# Design review: an antibody Fv against an Acinetobacter phage protein

The target is a phage protein from Acinetobacter, or possibly one domain of it: MKIKEGGGMEDNKLEPTEIVRGEMGTWTHPVYSKYMNEHLENEEYVSREEWEKFRNHFGVDVVMFWMESSVNSDDWEIMMDDCDITKWDPIAPNGFFLIDINFSEDDAYAIFARNKYESEVA

The starting Fv is: VH: QVQLVQSGAEVKKPGSSVKVSCKASGYKFTSYIIHWVRQAPGQGLEWIGVIDSEDGKTAYNQKFKGRATITADKSTSTAYMELSSLRSEDTAVYYCARSRRFFGDLNRPLSVWGQGTLVTVSS VL: QIQLTQSPSSLSASVGDRVTITCSASSSVDDVYWYQQKPGKAPKAWIYKYGVLLSGVPSRFSGSGSGTDYTLTISSLQPEDFATYYCQQDEDDPLTFGGGTKVEIK

Structure prediction before any mutation:
């Protein structure tokens, strides 16, 4: 019998999943959310070292886009004033899938992940 | 409206020092980091260093370590870059620019730039 | 420190031409940023890593590459594209920029 990492359970594999954005347009991937709740309970930000641990744990590349840099300033002001980012539809780079779209203190952001092994299928 | 406004142009003699200011507005100063970049006339961009405005930690291009000092004042939302022992080769436009706090390999372009400060070093 | 070498250092092209600018890193990076700078102005962030355009950047611009070799392409050059373009890496400290490529319209 072969011992497998994860033992037939793909321990919190980070894969594309159905995105159902809330009333304000936010959404968090459930596997990502679980990881962050377990590993970043007290931190105001995610350090370089914590992102490296995350990338190694799931075997992914990660990229973040900020709404302020992605939309024109008039639309940005309206969405931030209304606290409603439902009209912001950031485009995933090739091979990436959304894992978090949310507000920060003074902006909104989208985080995408790409599985390192699966980027070679093309 | 997010902006970075820099102090005015300066003319300096060799061997003196210059201190350029960069006043931030329209955002929470302590949530971002400030870079300093210079550009000699007709030349490319050269990174000088960076400060995290929350805790005051800095990193420098080794070329400038010992001559450049980057500081920040949270109470006035202003970053400073001081360059000592000036030479004619230090004649350049000095820019401040803002990026997001470091998040590993995530995208963090220098997305907001100051207007630039011309520093001319001549005898 | 990672050196970025841009090529060519300058070029002249006609409106409508396809223009390609290269950026070669001295060691592997996880993509580069691109900046546009017009004379007398501060640089503007233009292309994120992974070829993603910043807000307001025309779709005729694209970024591509992997490992050490990256390109910025303008599919159909327009008069407003006259500028100098810089690549930048943040893989390792110090942050470094390419030497720039000046694009002139014939």
């Amino acid at each position: 019998m072969k011992i497998k990492e994860g033992g037939g359970m793909e321990d919190n594999k980070l894969e594309p999943t159905e995105i159902v954005r809330g009333e304000m347009g936010t959404w968090t991937h459930p596997v990502y959310s679980k990881y962050m709740n377990e590993h970043l309970e007290n931190e105001e930000y995610v350090s370089r070292e914590e992102w490296e641990k995350f990338r190694n744990h799931f075997g992914v590349d990660v990229v973040m886009f900020w709404m302020e840099s992605s939309v024109n300033s008039d639309d940005w002001e309206i969405m931030m004033d209304d606290c409603d980012i439902t009209k912001w539809d950031p485009i995933a780079p090739n091979g990436f899938f959304l894992i978090d779209i949310n507000f920060s203190e003074d902006d909104a952001y989208a985080i995408f992940a790409r599985n390192k092994y699966e980027s070679e299928v093309a | 409206q997010v902006q970075l406004v820099q102090s005015g142009a300066e003319v300096k003699k060799p061997g003196s020092s210059v201190k350029v200011s960069c006043k931030a507005s329209g955002y929470k100063f302590t949530s971002y980091i400030i870079h300093w970049v210079r550009q000699a006339p007709g030349q490319g961009l050269e990174w000088i260093g960076v400060i995290d405005s929350e805790d005051g930690k800095t990193a420098y291009n080794q070329k400038f370590k010992g001559r450049a000092t980057i500081t920040a004042d949270k109470s006035t939302s202003t970053a400073y870059m001081e360059l000592s022992s000036l030479r004619s080769e230090d004649t350049a436009v000095y820019y401040c620019a803002r990026s997001r706090r470091f998040f590993g390999d995530l995208n963090r372009p220098l997305s907001v730039w100051g207007q630039g400060t011309l520093v001319t070093v001549s005898s | 420190q990672i050196q970025l070498t841009q090529s060519p250092s300058s070029l002249s092209a006609s409106v409508g031409d396809r223009v390609t600018i290269t950026c070669s890193a001295s060691s592997s990076v996880d993509d580069v940023y691109w900046y546009q700078q017009k004379p007398g102005k501060a640089p503007k962030a233009w292309i994120y890593k992974y070829g993603v355009l910043l807000s307001g950047v025309p779709s005729r611009f694209s970024g591509s590459g992997s490992g050490t070799d990256y390109t910025l392409t303008i599919s159909s050059l327009q008069p407003e594209d006259f500028a100098t373009y810089y690549c930048q890496q943040d893989e390792d400290d110090p942050l470094t920029f390419g030497g720039g490529t000046k694009v002139e319209i014939k």

Numbering runs sequentially along each chain, and binder residues carry a VH or VL label. Structures and binding changes alike come from computation, not from laboratory measurement.

The site centres on target strand D61 to W66, with helix residues R48, W51 and R55 on one side and acidic E68, E105, D106 and D107 on another. In the starting design, CDR-H3 lies against the strand and reaches both charged regions. CDR-L2 covers a nonpolar patch of target V63, F65, P93 and F96.

Each step mutates the parent, meaning the best design so far.

## The central strand and its neighbours

Step 1 changes VH N to Q at position 107 and VL V to I at position 52. VH N107 rests on target V63, and VL V52 on target F65 and P93.

The pair is predicted to bind better and becomes the parent. VH Q107 keeps its packing and adds hydrogen bonds to the backbone of target V62 and M64. VL I52 extends to target V63, while VL Y50 loses target P93. A longer amide and a larger aliphatic group plausibly reach the strand more easily, though their contributions cannot be separated.

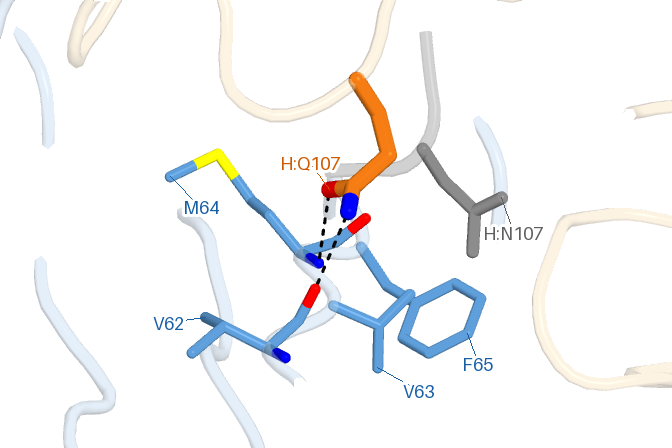
VH N to Q at position 107 beside target V62 to F65, with the old side chain gray, the new one orange and target residues blue. Each close-up shows one of several predicted models, with close polar atoms joined by dashes; some don't hold up in repeat predictions, and the text doesn't count them.

Step 2 makes VH F to S at position 103 and VL Y to F at position 50. VH F103 lies against target M64 and has a backbone hydrogen bond to target W51. VL Y50 meets target D61 and F96.

By the model, this variant is far less likely to bind, and it cannot be placed reliably. Removing the VH ring probably costs nonpolar packing, but the missing VL hydroxyl may matter too.

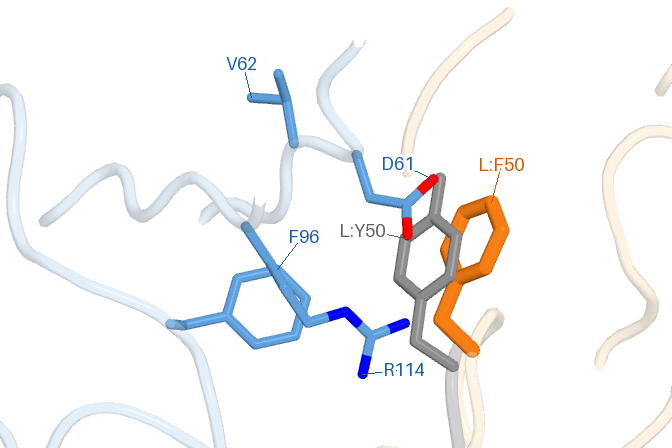
VL Y to F at position 50, overlaid on the parent's pose, with target D61, V62, F96 and R114.

## The charged margins

Step 3 introduces VL D to P at position 30 and VL D to S at position 93. VL D30 forms a salt bridge with target R55, close to the like charge of target D61. VL D93 only grazes target R48.

These mutations are expected to hurt badly, and no dependable pose emerges. Both remove negative charge near the target's arginines, and proline may also distort CDR-L1.

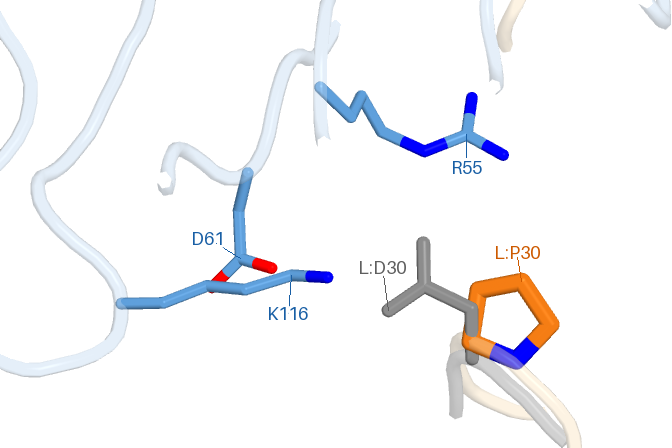
VL D to P at position 30, with target R55, D61 and K116.

Step 4 combines VH S to R at position 31 with VL Y to T at position 50. VH S31 hydrogen-bonds to target D106, and VL Y50 sits against target D61 and F96.

Predicted binding is much worse, leaving no trustworthy contacts to inspect. Arginine may be too bulky despite its acidic surroundings, or threonine too short to cover what the ring covers.

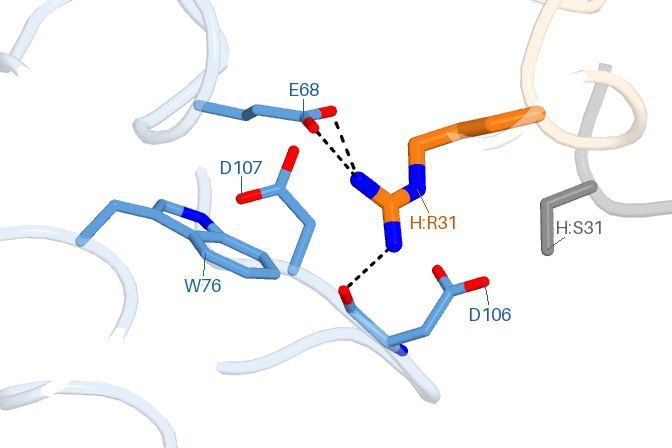
VH S to R at position 31, with target E68, W76, D106 and D107.

Step 5 changes VH F to R at position 102 and VH R to K at position 108. VH F102 brushes target E44, while VH R108 lies near the like charge of target R48.

The model finds binding far less likely and settles on no clear arrangement. The parent's sparse contacts here do not explain so large a loss.

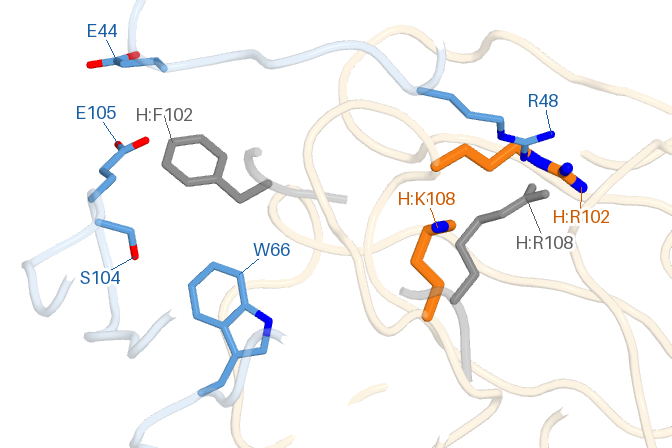
VH F to R at position 102 and R to K at position 108, overlaid on the parent's pose, with target E44, R48, W66, S104 and E105.

## CDR-H3 and the arginine-bearing helix

Step 6 pairs VH F to Y at position 102 with VH L to D at position 106. VH F102 has only its glancing contact with target E44, whereas VH L106 nestles against target W51, V62 and M64.

Predicted binding is essentially unchanged, so the step 1 design remains the parent. VH Y102 has no persistent contact, VH D106 forms salt bridges with target R48 and R55, and VL Y50 gains target R114. Charge pairing may roughly repay the lost hydrophobic packing.

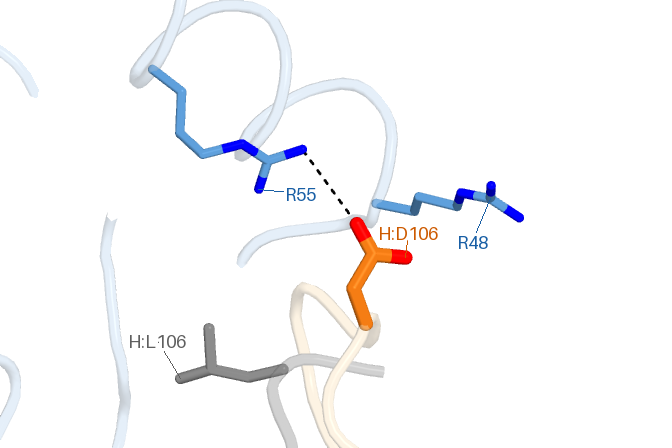
VH L to D at position 106, with the parent overlaid on the new pose, beside target R48 and R55.

Step 7 makes three VH mutations: K to T at position 28, D to W at position 105 and L to D at position 106. VH K28 pairs with target E105 and lies against target D106. VH D105 packs and forms a salt bridge with target R48, and VH L106 touches target W51, V62 and M64.

The combination is expected to help, and all three carry forward. VH T28 hydrogen-bonds to target D106. VH D106 takes over the salt bridge to target R48, which VH W105 only skims. Packing appears between VH Q107 and target M64, VL Y50 and target P93, and VL L54 and target S69. VH R100 loses its salt bridge to target D106, and VH Q107 its bond to target V62.

Since VH D106 also appears in step 6, the benefit may come from its new partners, perhaps from having one acid at this bend instead of adjacent ones.

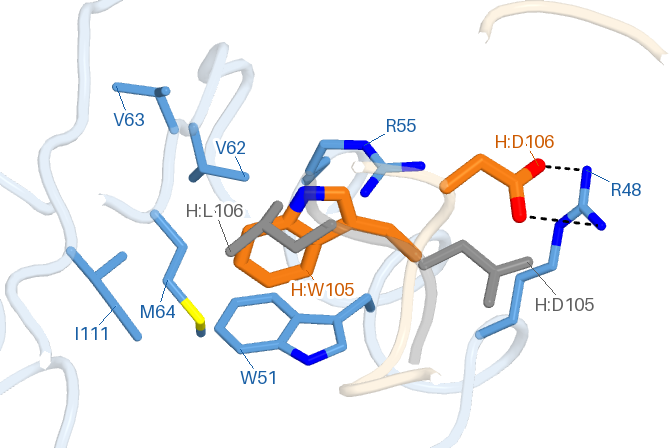
VH L to D at position 106 and D to W at position 105, with the parent overlaid on the new pose, near target R48, W51, R55 and V62 to M64.

Step 8 tries VH D to W at position 106 with VL Y to E at position 48. VH D106 pairs with target R48. Framework residue VL Y48 rests on target F65 and hydrogen-bonds to target S69.

The variant is predicted to bind far worse and has no reliable pose. Losing the salt bridge could be responsible, as could placing a carboxylate against a phenyl ring.

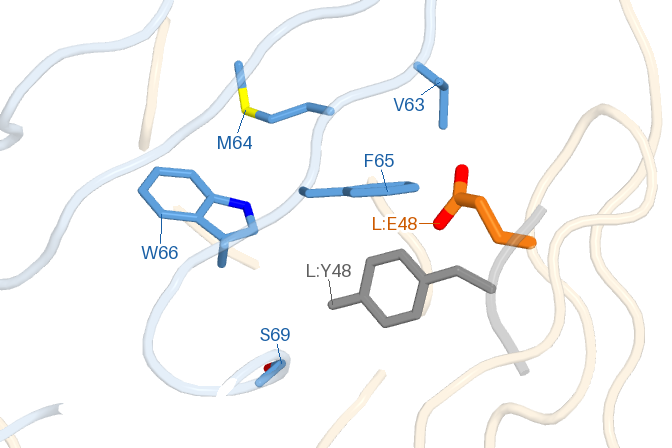
VL Y to E at position 48, with target V63 to W66 and S69.

## CDR-L2 and the nonpolar patch

Step 9 changes VL Y to L at position 50 and VL L to A at position 54. VL Y50 covers target V63, P93 and F96, and VL L54 touches target S69.

Binding is much less likely by the model, and the pose moves. VL L50 contacts target V63, F65 and P93 but misses F96, while VL A54 has no lasting partner. VH F103 gains target I111, and VH D106 gains target W51. However, the salt bridges from VH R98 to target E68 and VH D106 to target R48 disappear, as does the bond from VH Q107 to target M64. Smaller CDR-L2 side chains may let the whole Fv slip.

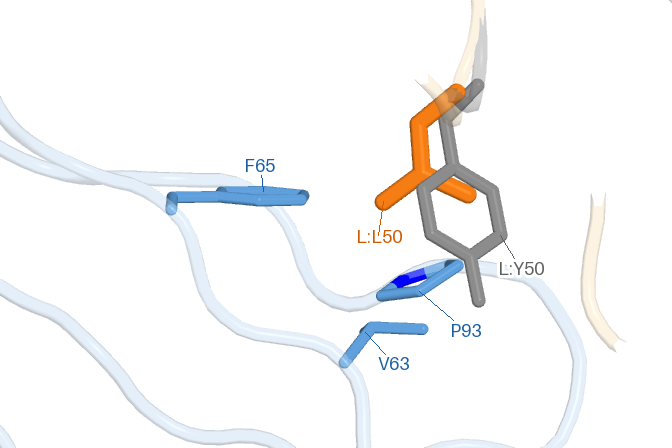
VL Y to L at position 50, with the parent overlaid on the new pose, beside target V63, F65 and P93.

Step 10 makes VL D to S at position 31 and VL L to I at position 54. VL D31 has no consistent target contact, and VL L54 lies against target S69.

This design is predicted to bind far better and replaces the parent. VL S31 still has no steady partner, VL I54 lightly touches target F65 and S69, and VL E91 gains a backbone hydrogen bond to target R48. These contacts hardly explain the size of the gain. Removing a charge or altering loop shape may act indirectly.

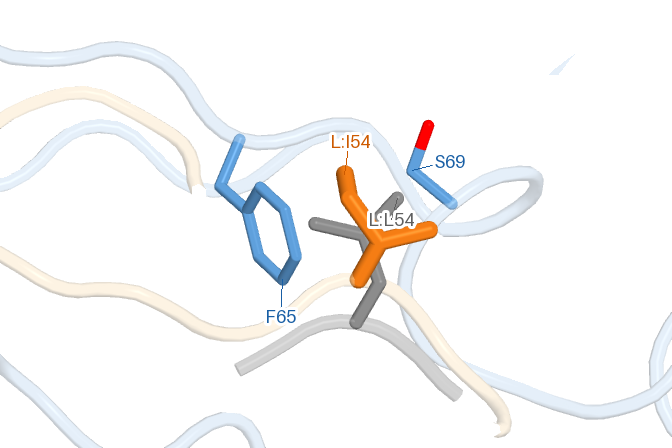
VL L to I at position 54, with target F65 and S69.

## The CDR-H3 tip and the VL loops

Step 11 introduces VH F to G at position 103 and VH S to D at position 111. VH F103 packs against target W51 and M64, while VH S111 makes no regular contact.

The mutations are expected to hurt and are dropped. In a shifted pose, VH G103 grazes target Y45 and VH D111 grazes target S69. VH T28 now bonds to target E68, and VH Y32 moves from target D106 to S69. VH S31 loses target E105, and VH R98 loses target E68. The ring may help seat the loop, or the new acid may disturb an already acidic region.

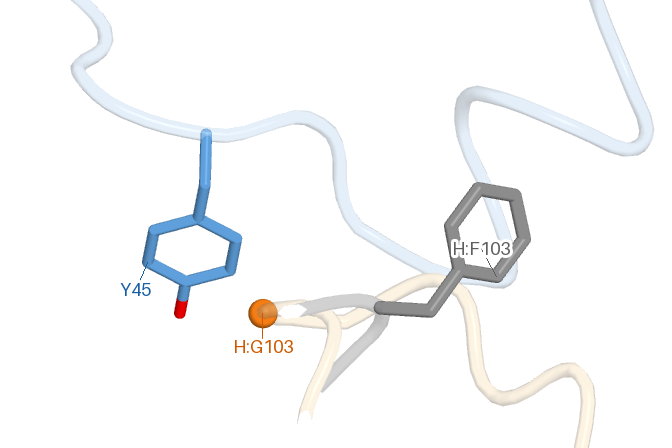
VH F to G at position 103, with the parent overlaid on the new pose, near target Y45.

Step 12 combines VH G to A at position 104, VL Y to E at position 50 and VL D to G at position 93. VH G104 bonds backbone to backbone with target V46. VL Y50 contacts target V63, P93, F96 and R114, and VL D93 forms a salt bridge with target R48.

Predicted binding falls sharply, with no credible placement. Possible causes include a crowded turn, a charge on the nonpolar patch and the lost salt bridge.

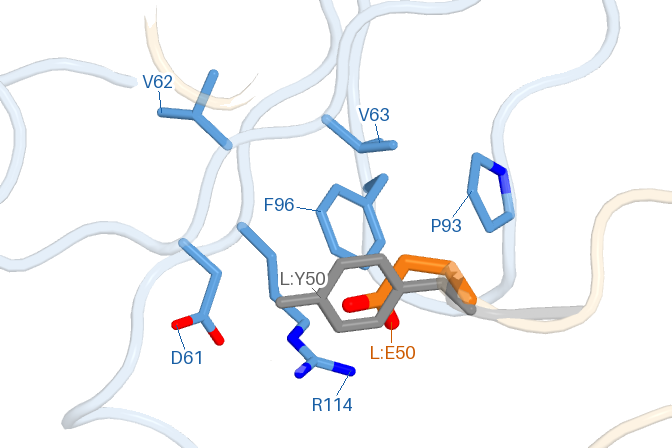
VL Y to E at position 50, overlaid on the parent's pose, with target D61 to V63, P93, F96 and R114.

Step 13 pairs VH F to V at position 103 with VL Y to E at position 50. The VH ring lies on target W51 and M64, and the VL ring on target V63, P93, F96 and R114.

The pair is expected to hurt greatly, and the model gives no firm pose. Two aromatic contacts go at once, so neither loss can take the blame alone.

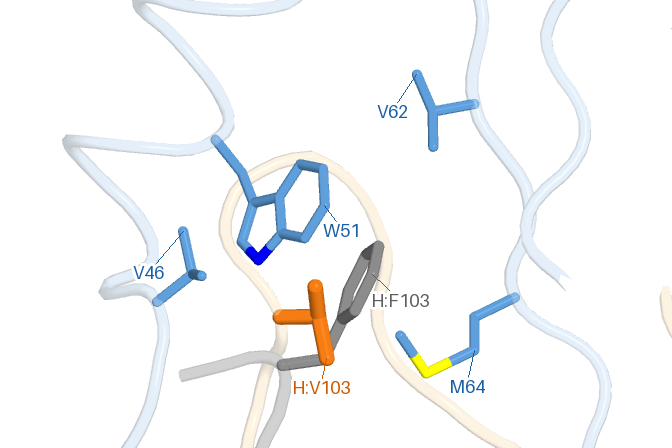
VH F to V at position 103, overlaid on the parent's pose, with target V46, W51, V62 and M64.

Step 14 changes VH F to G at position 103 and VL D to E at position 30. VH F103 touches target W51 and M64, and VL D30 has no stable contact in this parent.

The variant is predicted to bind worse, so the parent stands. VH G103 makes a backbone hydrogen bond with target V46, while VL E30 approaches the like charge of target D61. The bonds from VH S31 to target E105 and VL E91 to target R48 are lost. Missing ring packing and added repulsion are both plausible causes.

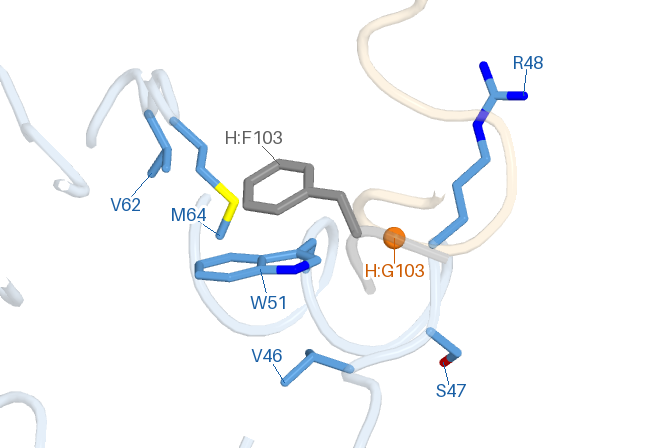
VH F to G at position 103, with target V46 to R48, W51, V62 and M64.

## The whole interface

The best design comes from step 10 and is predicted to bind far better than the start: VH: QVQLVQSGAEVKKPGSSVKVSCKASGYTFTSYIIHWVRQAPGQGLEWIGVIDSEDGKTAYNQKFKGRATITADKSTSTAYMELSSLRSEDTAVYYCARSRRFFGWDQRPLSVWGQGTLVTVSS VL: QIQLTQSPSSLSASVGDRVTITCSASSSVDSVYWYQQKPGKAPKAWIYKYGILISGVPSRFSGSGSGTDYTLTISSLQPEDFATYYCQQDEDDPLTFGGGTKVEIK

It carries VH T28, W105, D106 and Q107, together with VL S31, I52 and I54.

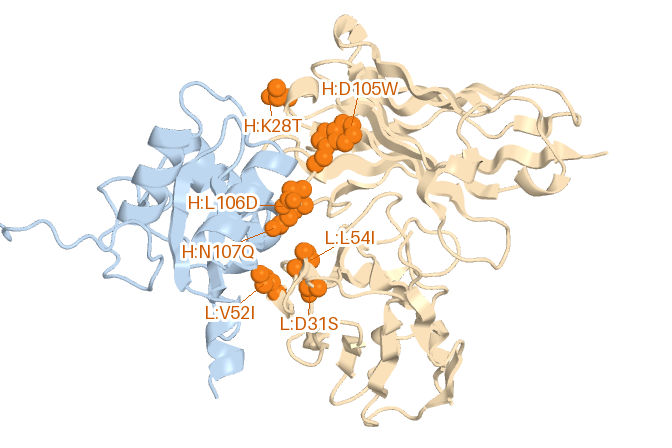
The final complex, with the target pale blue, the binder pale orange and side chains that differ from the start as orange spheres.

No step isolates one mutation, so preferences at single positions are inferences. At the centre, the predictions favor an amide at VH 107 long enough to reach the backbone of target V62 and M64. They favor aromatic rings at VH 102 and 103 against target W51, M64, W66 and Y109, with VH G104 beside target V46. Over the nonpolar patch, they favor VL Y48, Y50 and I52, with VL S55 bonding to the target backbone nearby.

At the margins, the favored design matches charges. VH R98 and R100 face target E68, D106 and D107, while VH D106 and VL D93 pair with target R55 and R48, respectively. VH T28, S31 and Y32 supply hydrogen bonds to the acidic loop. VL S31 and I54 are favored together despite little direct contact.

The predictions argue against shrinking VH F103, putting charges in place of the interface rings, or stripping acids from around the target's arginines. They also argue for keeping VL Y50, since every variant that replaces it, even with phenylalanine, is predicted to bind far worse.